Q: The target is a DUF5605 domain-containing protein from Actinomycetes.

Target sequence: MPDGRIDPLPSDWDAPWGGSGGVQLVYFGFNRPRFRTIVRDPADEWIVDVVDTWGMTVTRVPGVFSGSFRVELPARQFMAIRLTKVLS

Starting nanobody, numbered sequentially like the target: QVQLQESGGGLVQAGGSLRLSCAASGTIASFNTVGWYRQAPGKERELVAGIFPGSEINYADSVKSRFTISRDNAKNTVYLQMNSLKPEDTAVYYCAALRLGRDADTYWGQGTQVTVSS

Folding the sequences together gives this model.
């Protein structure tokens, strides 16, 4: 969505995910997660970025991910994960 | 490509005020986070004030109640009103923005010097 607002996705269980145009985001706010296990349709492939909104950094997790996968996080507040669908 | 341009820095006596402006060449409302960061010589860059997702505003503890961040989406500009300035506020102040689309994720201005004399 061009307005920056992202509607929650039904597969999210403890934090709102939103998405538009093959990009999905979750923002953890004040929580300090050590990891998140993400489950998506195994037919889809994703590029994963770990975002530190406080420090203003985006770190690409190496590889392409599908199905069930774990994203490690640094146990800090104001983190986000960006999933970018690999288009075919 | 988004460009950020700071203005309003300078030399001011302790107790004085300055207003920093950050003009963006793109649509400022499209950013997930916009904010002001500062770096004093020999120190790491630190957040001063930011507008975070959900329009949540957060400040560094050292500037709470003295500094106010605001955004004017019609002018594509982010402001930092700095009151009751202290010598410890002396630093280069940077405007920064984060947009989490497929293209470029972070944007930084070149910085503006703020010097607070006693």
């Amino acid at each position: 969505m061009p307005d920056g607002r992202i509607d929650p996705l039904p597969s999210d269980w403890d934090a709102p995910w939103g998405g538009s145009g093959g990009v999905q985001l979750v923002y953890f706010g004040f929580n300090r997660p050590r990891f998140r296990t993400i489950v998506r349709d195994p037919a889809d492939e994703w590029i994963v970025d770990v975002v530190d909104t406080w420090g203003m950094t985006v770190t690409r997790v190496p590889g392409v991910f599908s199905g069930s996968f774990r994203v490690e996080l640094p146990a800090r507040q104001f983190m986000a994960i960006r999933l970018t669908k690999v288009l075919s | 490509q988004v460009q950020l341009q700071e203005s309003g820095g300078g030399l001011v006596q302790a107790g004085g005020s300055l207003r920093l402006s950050c003009a963006a060449s793109g649509t400022i409302a499209s950013f997930n986070t916009v904010g002001w960061y500062r770096q004093a010589p020999g120190k790491e860059r630190e957040l001063v004030a930011g507008i975070f997702p959900g329009s949540e505003i957060n400040y560094a503890d050292s500037v709470k109640s003295r500094f106010t961040i605001s955004r004017d989406n019609a002018k594509n500009t982010v402001y930092l009103q700095m009151n009751s300035l202290k010598p410890e506020d002396t630093a280069v102040y940077y405007c920064a923005a984060l947009r989490l689309g497929r293209d470029a994720d972070t944007y930084w201005g070149q910085g503006t010097q703020v010097t607070v004399s006693s």

A: All structures and binding effects here, however plausible, are computed rather than measured.

Q: What do Asn58→Asp in the binder's CDR2 and Leu100→Tyr and Arg102→Gln in CDR3 do?

A: The variant ranks far worse than the start, our first reference. Leu100 originally packs against target Leu25, Val51 and Arg82, while the other two only graze the target. Tyrosine might crowd that patch, but without a reliable pose the cause stays open.

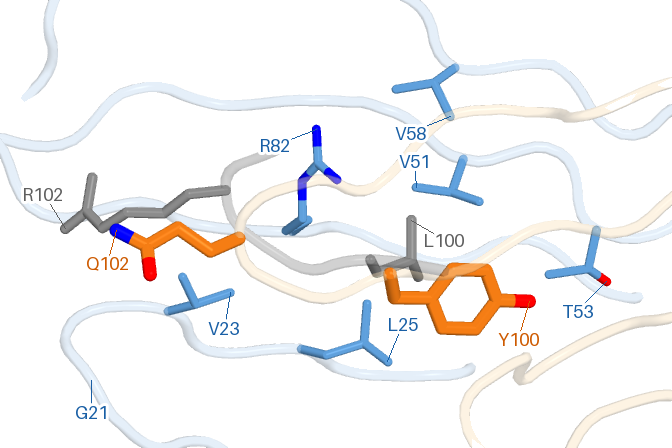
Leu100→Tyr and Arg102→Gln near target Val23, Leu25, Val51 and Arg82, with old side chains gray, new ones orange and target residues blue. Here and below, any dashes link polar atoms that lie close in one sampled model; the description keeps to bonds found in a majority of the models.

Q: And Asp105→Tyr in CDR3?

A: It is expected to reduce affinity. The aspartate rests on target Val58 and forms a salt bridge with target Arg82. Tyrosine removes the charge and adds bulk; its placement is uncertain, so either could matter.

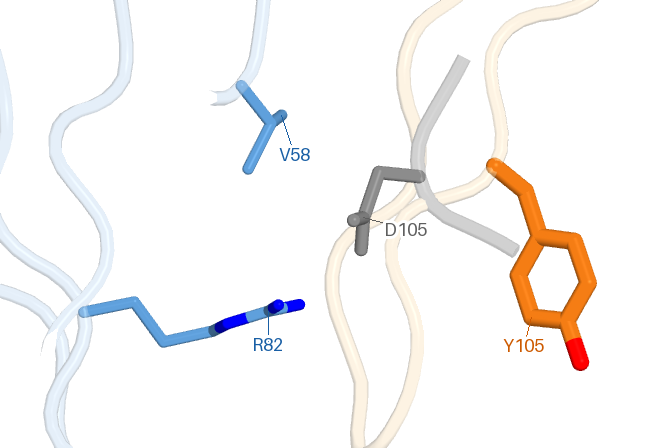
Asp105→Tyr beside target Val58 and Arg82.

Q: What about Ala29→Ile and Thr33→Ala in CDR1, with Leu100→Gln?

A: This variant is less likely to bind, by the model, and has no dependable pose. Ala29 makes no lasting contact, but shortening Thr33 may sacrifice packing on target Met56, and polar glutamine may suit Leu100's largely nonpolar patch poorly.

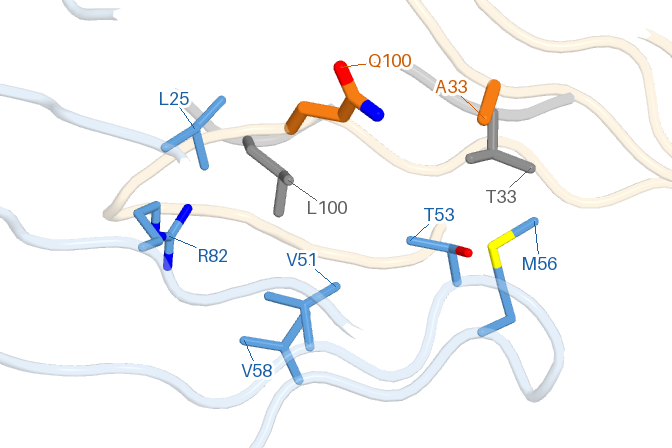
Leu100→Gln and Thr33→Ala overlaid on the earlier pose, near target Leu25, Val51 and Met56.

Q: Suppose CDR2 takes Pro53→Ile, Glu56→Gln and Asn58→Val, and CDR3 takes Ala104→Leu?

A: The modelled interface improves, making this the reference. Ile53 keeps proline's contact with target Tyr27 and adds target Pro8. Gln56 retains target Phe30, hydrogen-bonds to Tyr27 and reaches Phe78. Val58 packs on target Trp54 and Phe78, which asparagine only brushed, and Leu104 newly meets target Val58.

Added nonpolar packing plausibly outweighs losing the contacts of binder Thr33 and Asp105, including the salt bridge, though no edit can be credited alone.

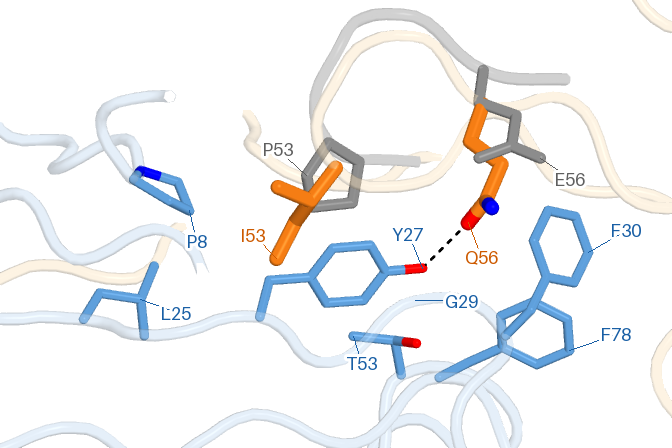
Glu56→Gln and Pro53→Ile near target Pro8, Tyr27, Phe30 and Phe78.

Q: How does Phe52→Tyr in CDR2 fare?

A: It ranks far worse. Phe52 lies against target Thr53, Trp54 and Phe78. Tyrosine adds only a hydroxyl yet yields no reliable pose, suggesting little tolerance for extra size or polarity there.

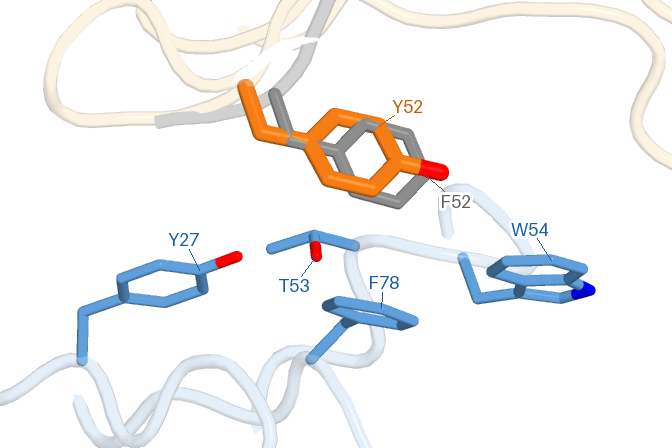
Phe52→Tyr among target Tyr27, Thr53, Trp54 and Phe78.

Q: What follows from Asn32→Tyr in CDR1 with Tyr59→His in CDR2?

A: A large drop in affinity is expected. In the reference, Asn32 touches target Arg5 and hydrogen-bonds to target Asp7 and the Ile6 backbone, whereas Tyr59 just skims target Trp54. A bulky ring might disrupt those bonds, but the variant cannot be placed confidently.

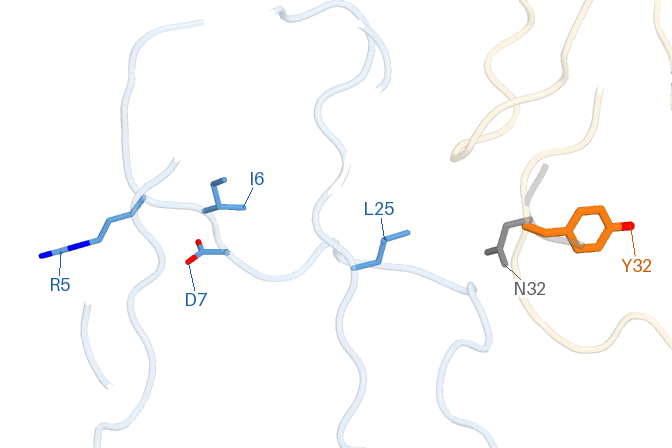
Asn32→Tyr near target Arg5, Ile6 and Asp7.

Q: What if Ile53→Pro restores the starting residue?

A: The modelled interface deteriorates sharply, leaving no clear pose. Isoleucine packs on target Pro8 and Tyr27, while proline has less reach and constrains the backbone. This isolated edit supports Ile53, at least among its present neighbors.

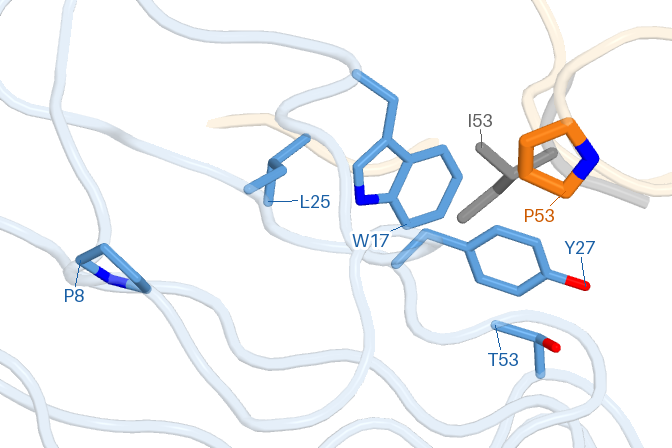
Ile53→Pro near target Pro8, Leu25 and Tyr27.

Q: And Ala29→Leu together with Phe52→Arg?

A: By the model, binding becomes much less likely, and the pose is unresolved. Ala29's hydrogen bond to target Arg5 uses its backbone, which leucine shares. Putting a charge into Phe52's aromatic surroundings seems the likelier problem.

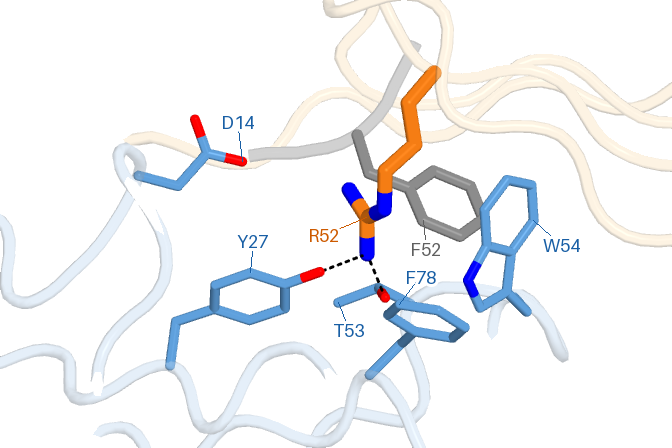
Phe52→Arg near target Asp14, Thr53, Trp54 and Phe78.

Q: What does Gly101→Ser do in CDR3?

A: It ranks worse, although the backbone hydrogen bond to target Arg82 survives and binder Thr33 regains target Met56. The contacts don't explain this; perhaps the loop favors glycine's flexibility.

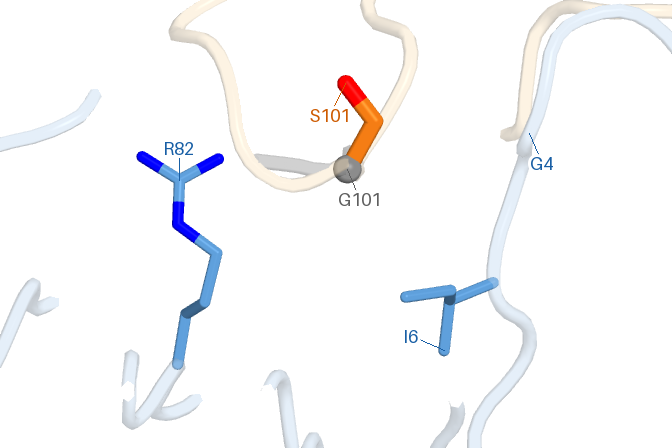
Gly101→Ser near target Gly4, Ile6 and Arg82.

Q: How about Phe52→Trp with Ala96→Asp in CDR3?

A: The pair is expected to reduce affinity greatly, and no trustworthy pose emerges. Tryptophan may be too large for phenylalanine's place beside target Trp54, while aspartate puts a charge where Ala96 meets nonpolar target Met56.

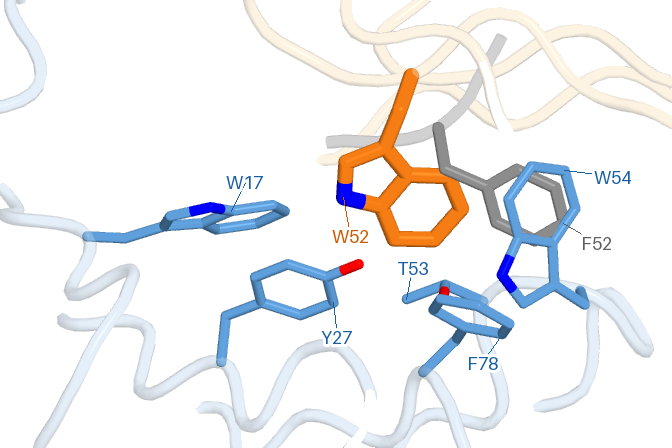
Phe52→Trp among target Tyr27, Thr53, Trp54 and Phe78.

Q: What comes of Phe52→Leu and Tyr59→Thr, plus Ala97→Lys and Asp103→Ile in CDR3?

A: The variant ranks far worse and lacks a convincing pose. Of the replaced residues, only Phe52 has substantial target contacts. Leucine stays hydrophobic but lacks the flat ring, a possible cause that the accompanying edits obscure.

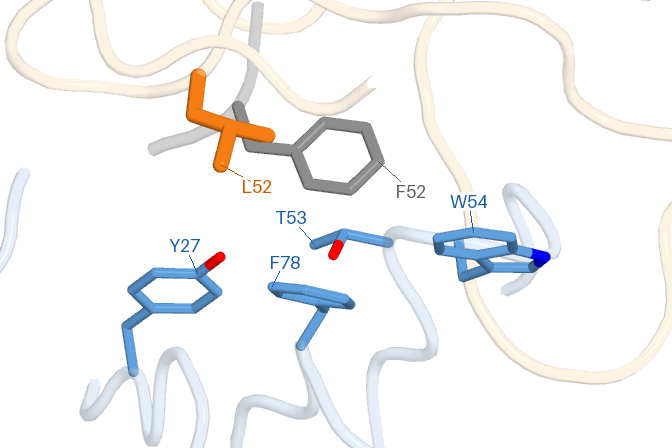
Phe52→Leu overlaid on the earlier pose, near target Thr53, Trp54 and Phe78.

Q: What about Thr33→Val, Gly54→Leu and Leu98→Met, one in each CDR?

A: The model finds this variant more likely to bind, so it becomes the reference. Val33 packs on target Thr53 and Met56, which threonine only grazed. Leu54 reaches target Pro8 and Pro16, where glycine had no stable contact. Flexible Met98 keeps target Met56 and trades Thr53 for Thr57 and Val58. Together they seem to cover more nonpolar surface.

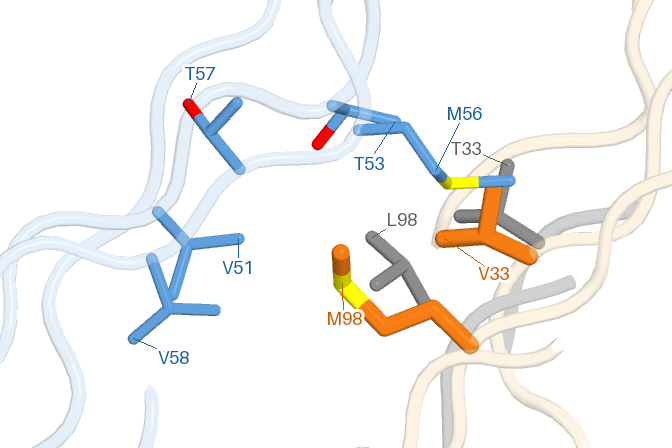
Leu98→Met and Thr33→Val near target Thr53, Met56, Thr57 and Val58.

Q: And Phe52→Ser alone?

A: The modelled interface deteriorates badly. Serine keeps target Trp54 but loses Thr53 and Phe78. Despite some new packing elsewhere, binder Ile53 loses target Tyr27, binder Leu54 loses target Pro16, and framework Tyr37 loses a hydrogen bond. The ring apparently helps seat its neighbors too.

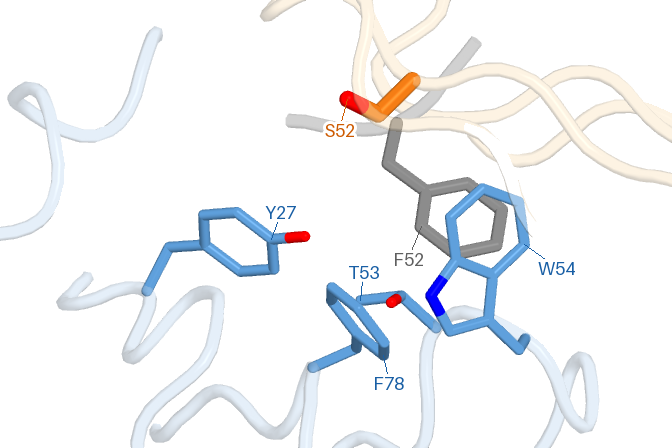
Phe52→Ser among target Tyr27, Thr53, Trp54 and Phe78.

Q: What does Asp103→Pro do?

A: It is expected to enhance affinity and joins the reference. Aspartate skims target Arg82, and proline only skims target Gly4, but binder Leu100 gains a backbone hydrogen bond to Arg82. Proline may therefore help by shaping CDR3.

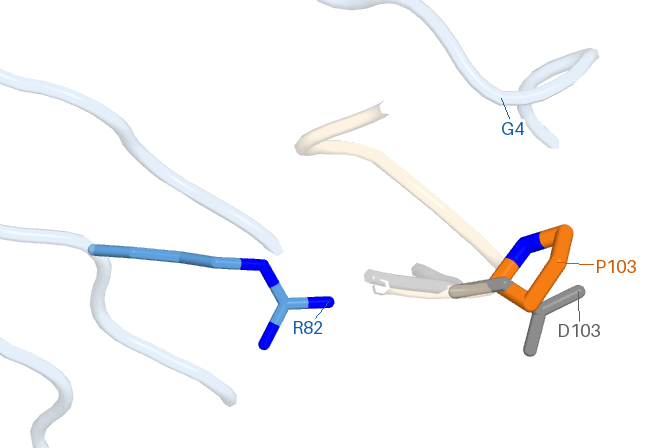
Asp103→Pro near target Gly4 and Arg82.

Q: How do Val33→Phe, Ile53→Phe and Arg102→Gln fare?

A: They rank far worse. Phe33 keeps target Met56 but loses Thr53. Phe53 keeps target Tyr27 and Thr53 but loses Pro8 and Leu25. Gln102 still touches target Val23 but lacks Arg102's backbone hydrogen bond with target Gly4. Binder Leu54, Gln56 and Met98 also shed contacts, so the rings may be displacing their neighbors.

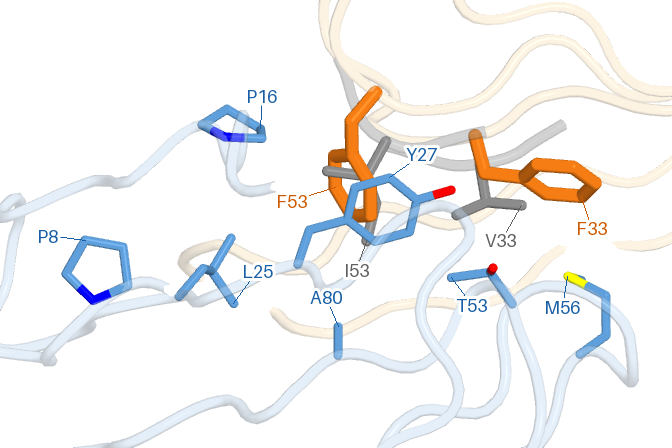
Ile53→Phe and Val33→Phe near target Pro8, Tyr27, Thr53 and Met56.

Q: What about Asp105→Gly with Thr106→Ile in CDR3?

A: The modelled interface improves, and both edits enter the reference. Position 105 has no persistent contact before or after. Threonine touches target Met56, while isoleucine also covers Thr57 and Val58, though binder Val33 loses Met56. The broader packing probably helps, but glycine could contribute through loop shape.

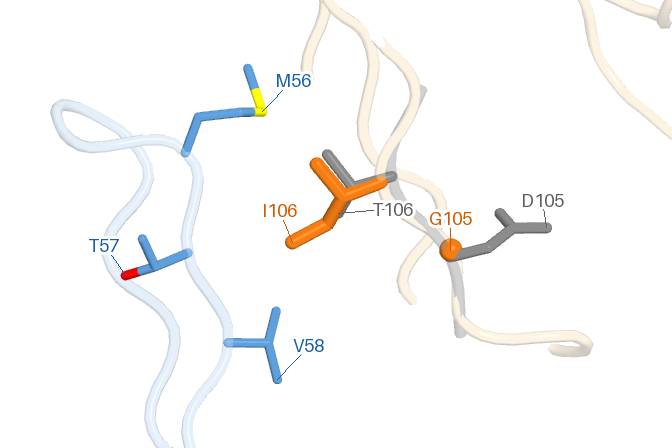
Thr106→Ile and Asp105→Gly near target Met56, Thr57 and Val58.

Q: And Leu100→Gly with Ile106→Tyr?

A: This variant is far less likely to bind, by the model, with no settled pose. Glycine removes the side chain covering target Leu25, Val51 and Arg82, and tyrosine may fit poorly where isoleucine meets target Met56, Thr57 and Val58.

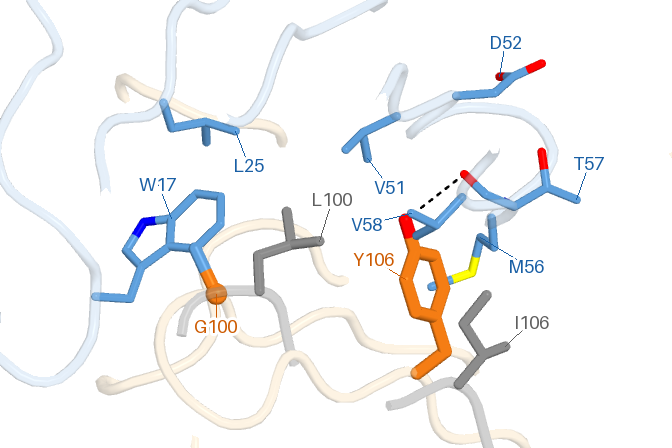
Ile106→Tyr and Leu100→Gly near target Leu25, Val51, Met56 and Val58.

Q: Which design is best overall?

A: The reference reached with Asp105→Gly and Thr106→Ile ranks far better than the start, with a confidently predicted interface. It also carries Thr33→Val, Pro53→Ile, Gly54→Leu, Glu56→Gln, Asn58→Val, Leu98→Met, Asp103→Pro and Ala104→Leu.

Final sequence: QVQLQESGGGLVQAGGSLRLSCAASGTIASFNVVGWYRQAPGKERELVAGIFILSQIVYADSVKSRFTISRDNAKNTVYLQMNSLKPEDTAVYYCAAMRLGRPLGIYWGQGTQVTVSS

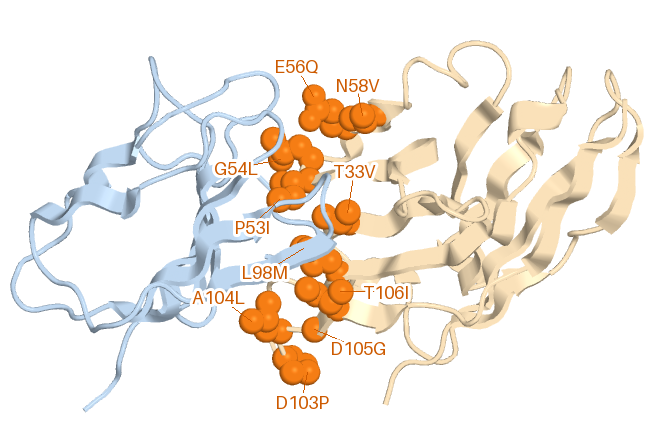
The final complex, with the target pale blue, the binder pale orange and side chains differing from the start as orange spheres.

Q: What does this target want from a binder?

A: The predictions favor mostly nonpolar side chains of closely fitting size. In CDR2, they favor Phe52 and Val58 against target Trp54 and Phe78, Ile53 and hydrogen-bonding Gln56 at target Tyr27, and Leu54 at target Pro16. Framework Tyr37 hydrogen-bonds to the backbone of target Thr53 and Trp54, with binder Val33 and Leu47 packing on those residues.

In CDR3, they favor small Ala96 and aliphatic Met98, Leu104 and Ile106 along the target's Met56 to Val58 strand, supported by framework Trp108. Leu100 covers target Leu25 and Val51, its backbone and Gly101's hydrogen-bond to target Arg82, and Pro103 may shape the loop. The starting salt bridge appears dispensable.

The predictions argue most clearly against replacing Phe52, restoring Pro53 or putting serine at 101. Replacing Leu100, adding charge at 96 and placing aromatic rings at 32, 33, 53 or 106 also look unfavorable, though those edits only appear in combination.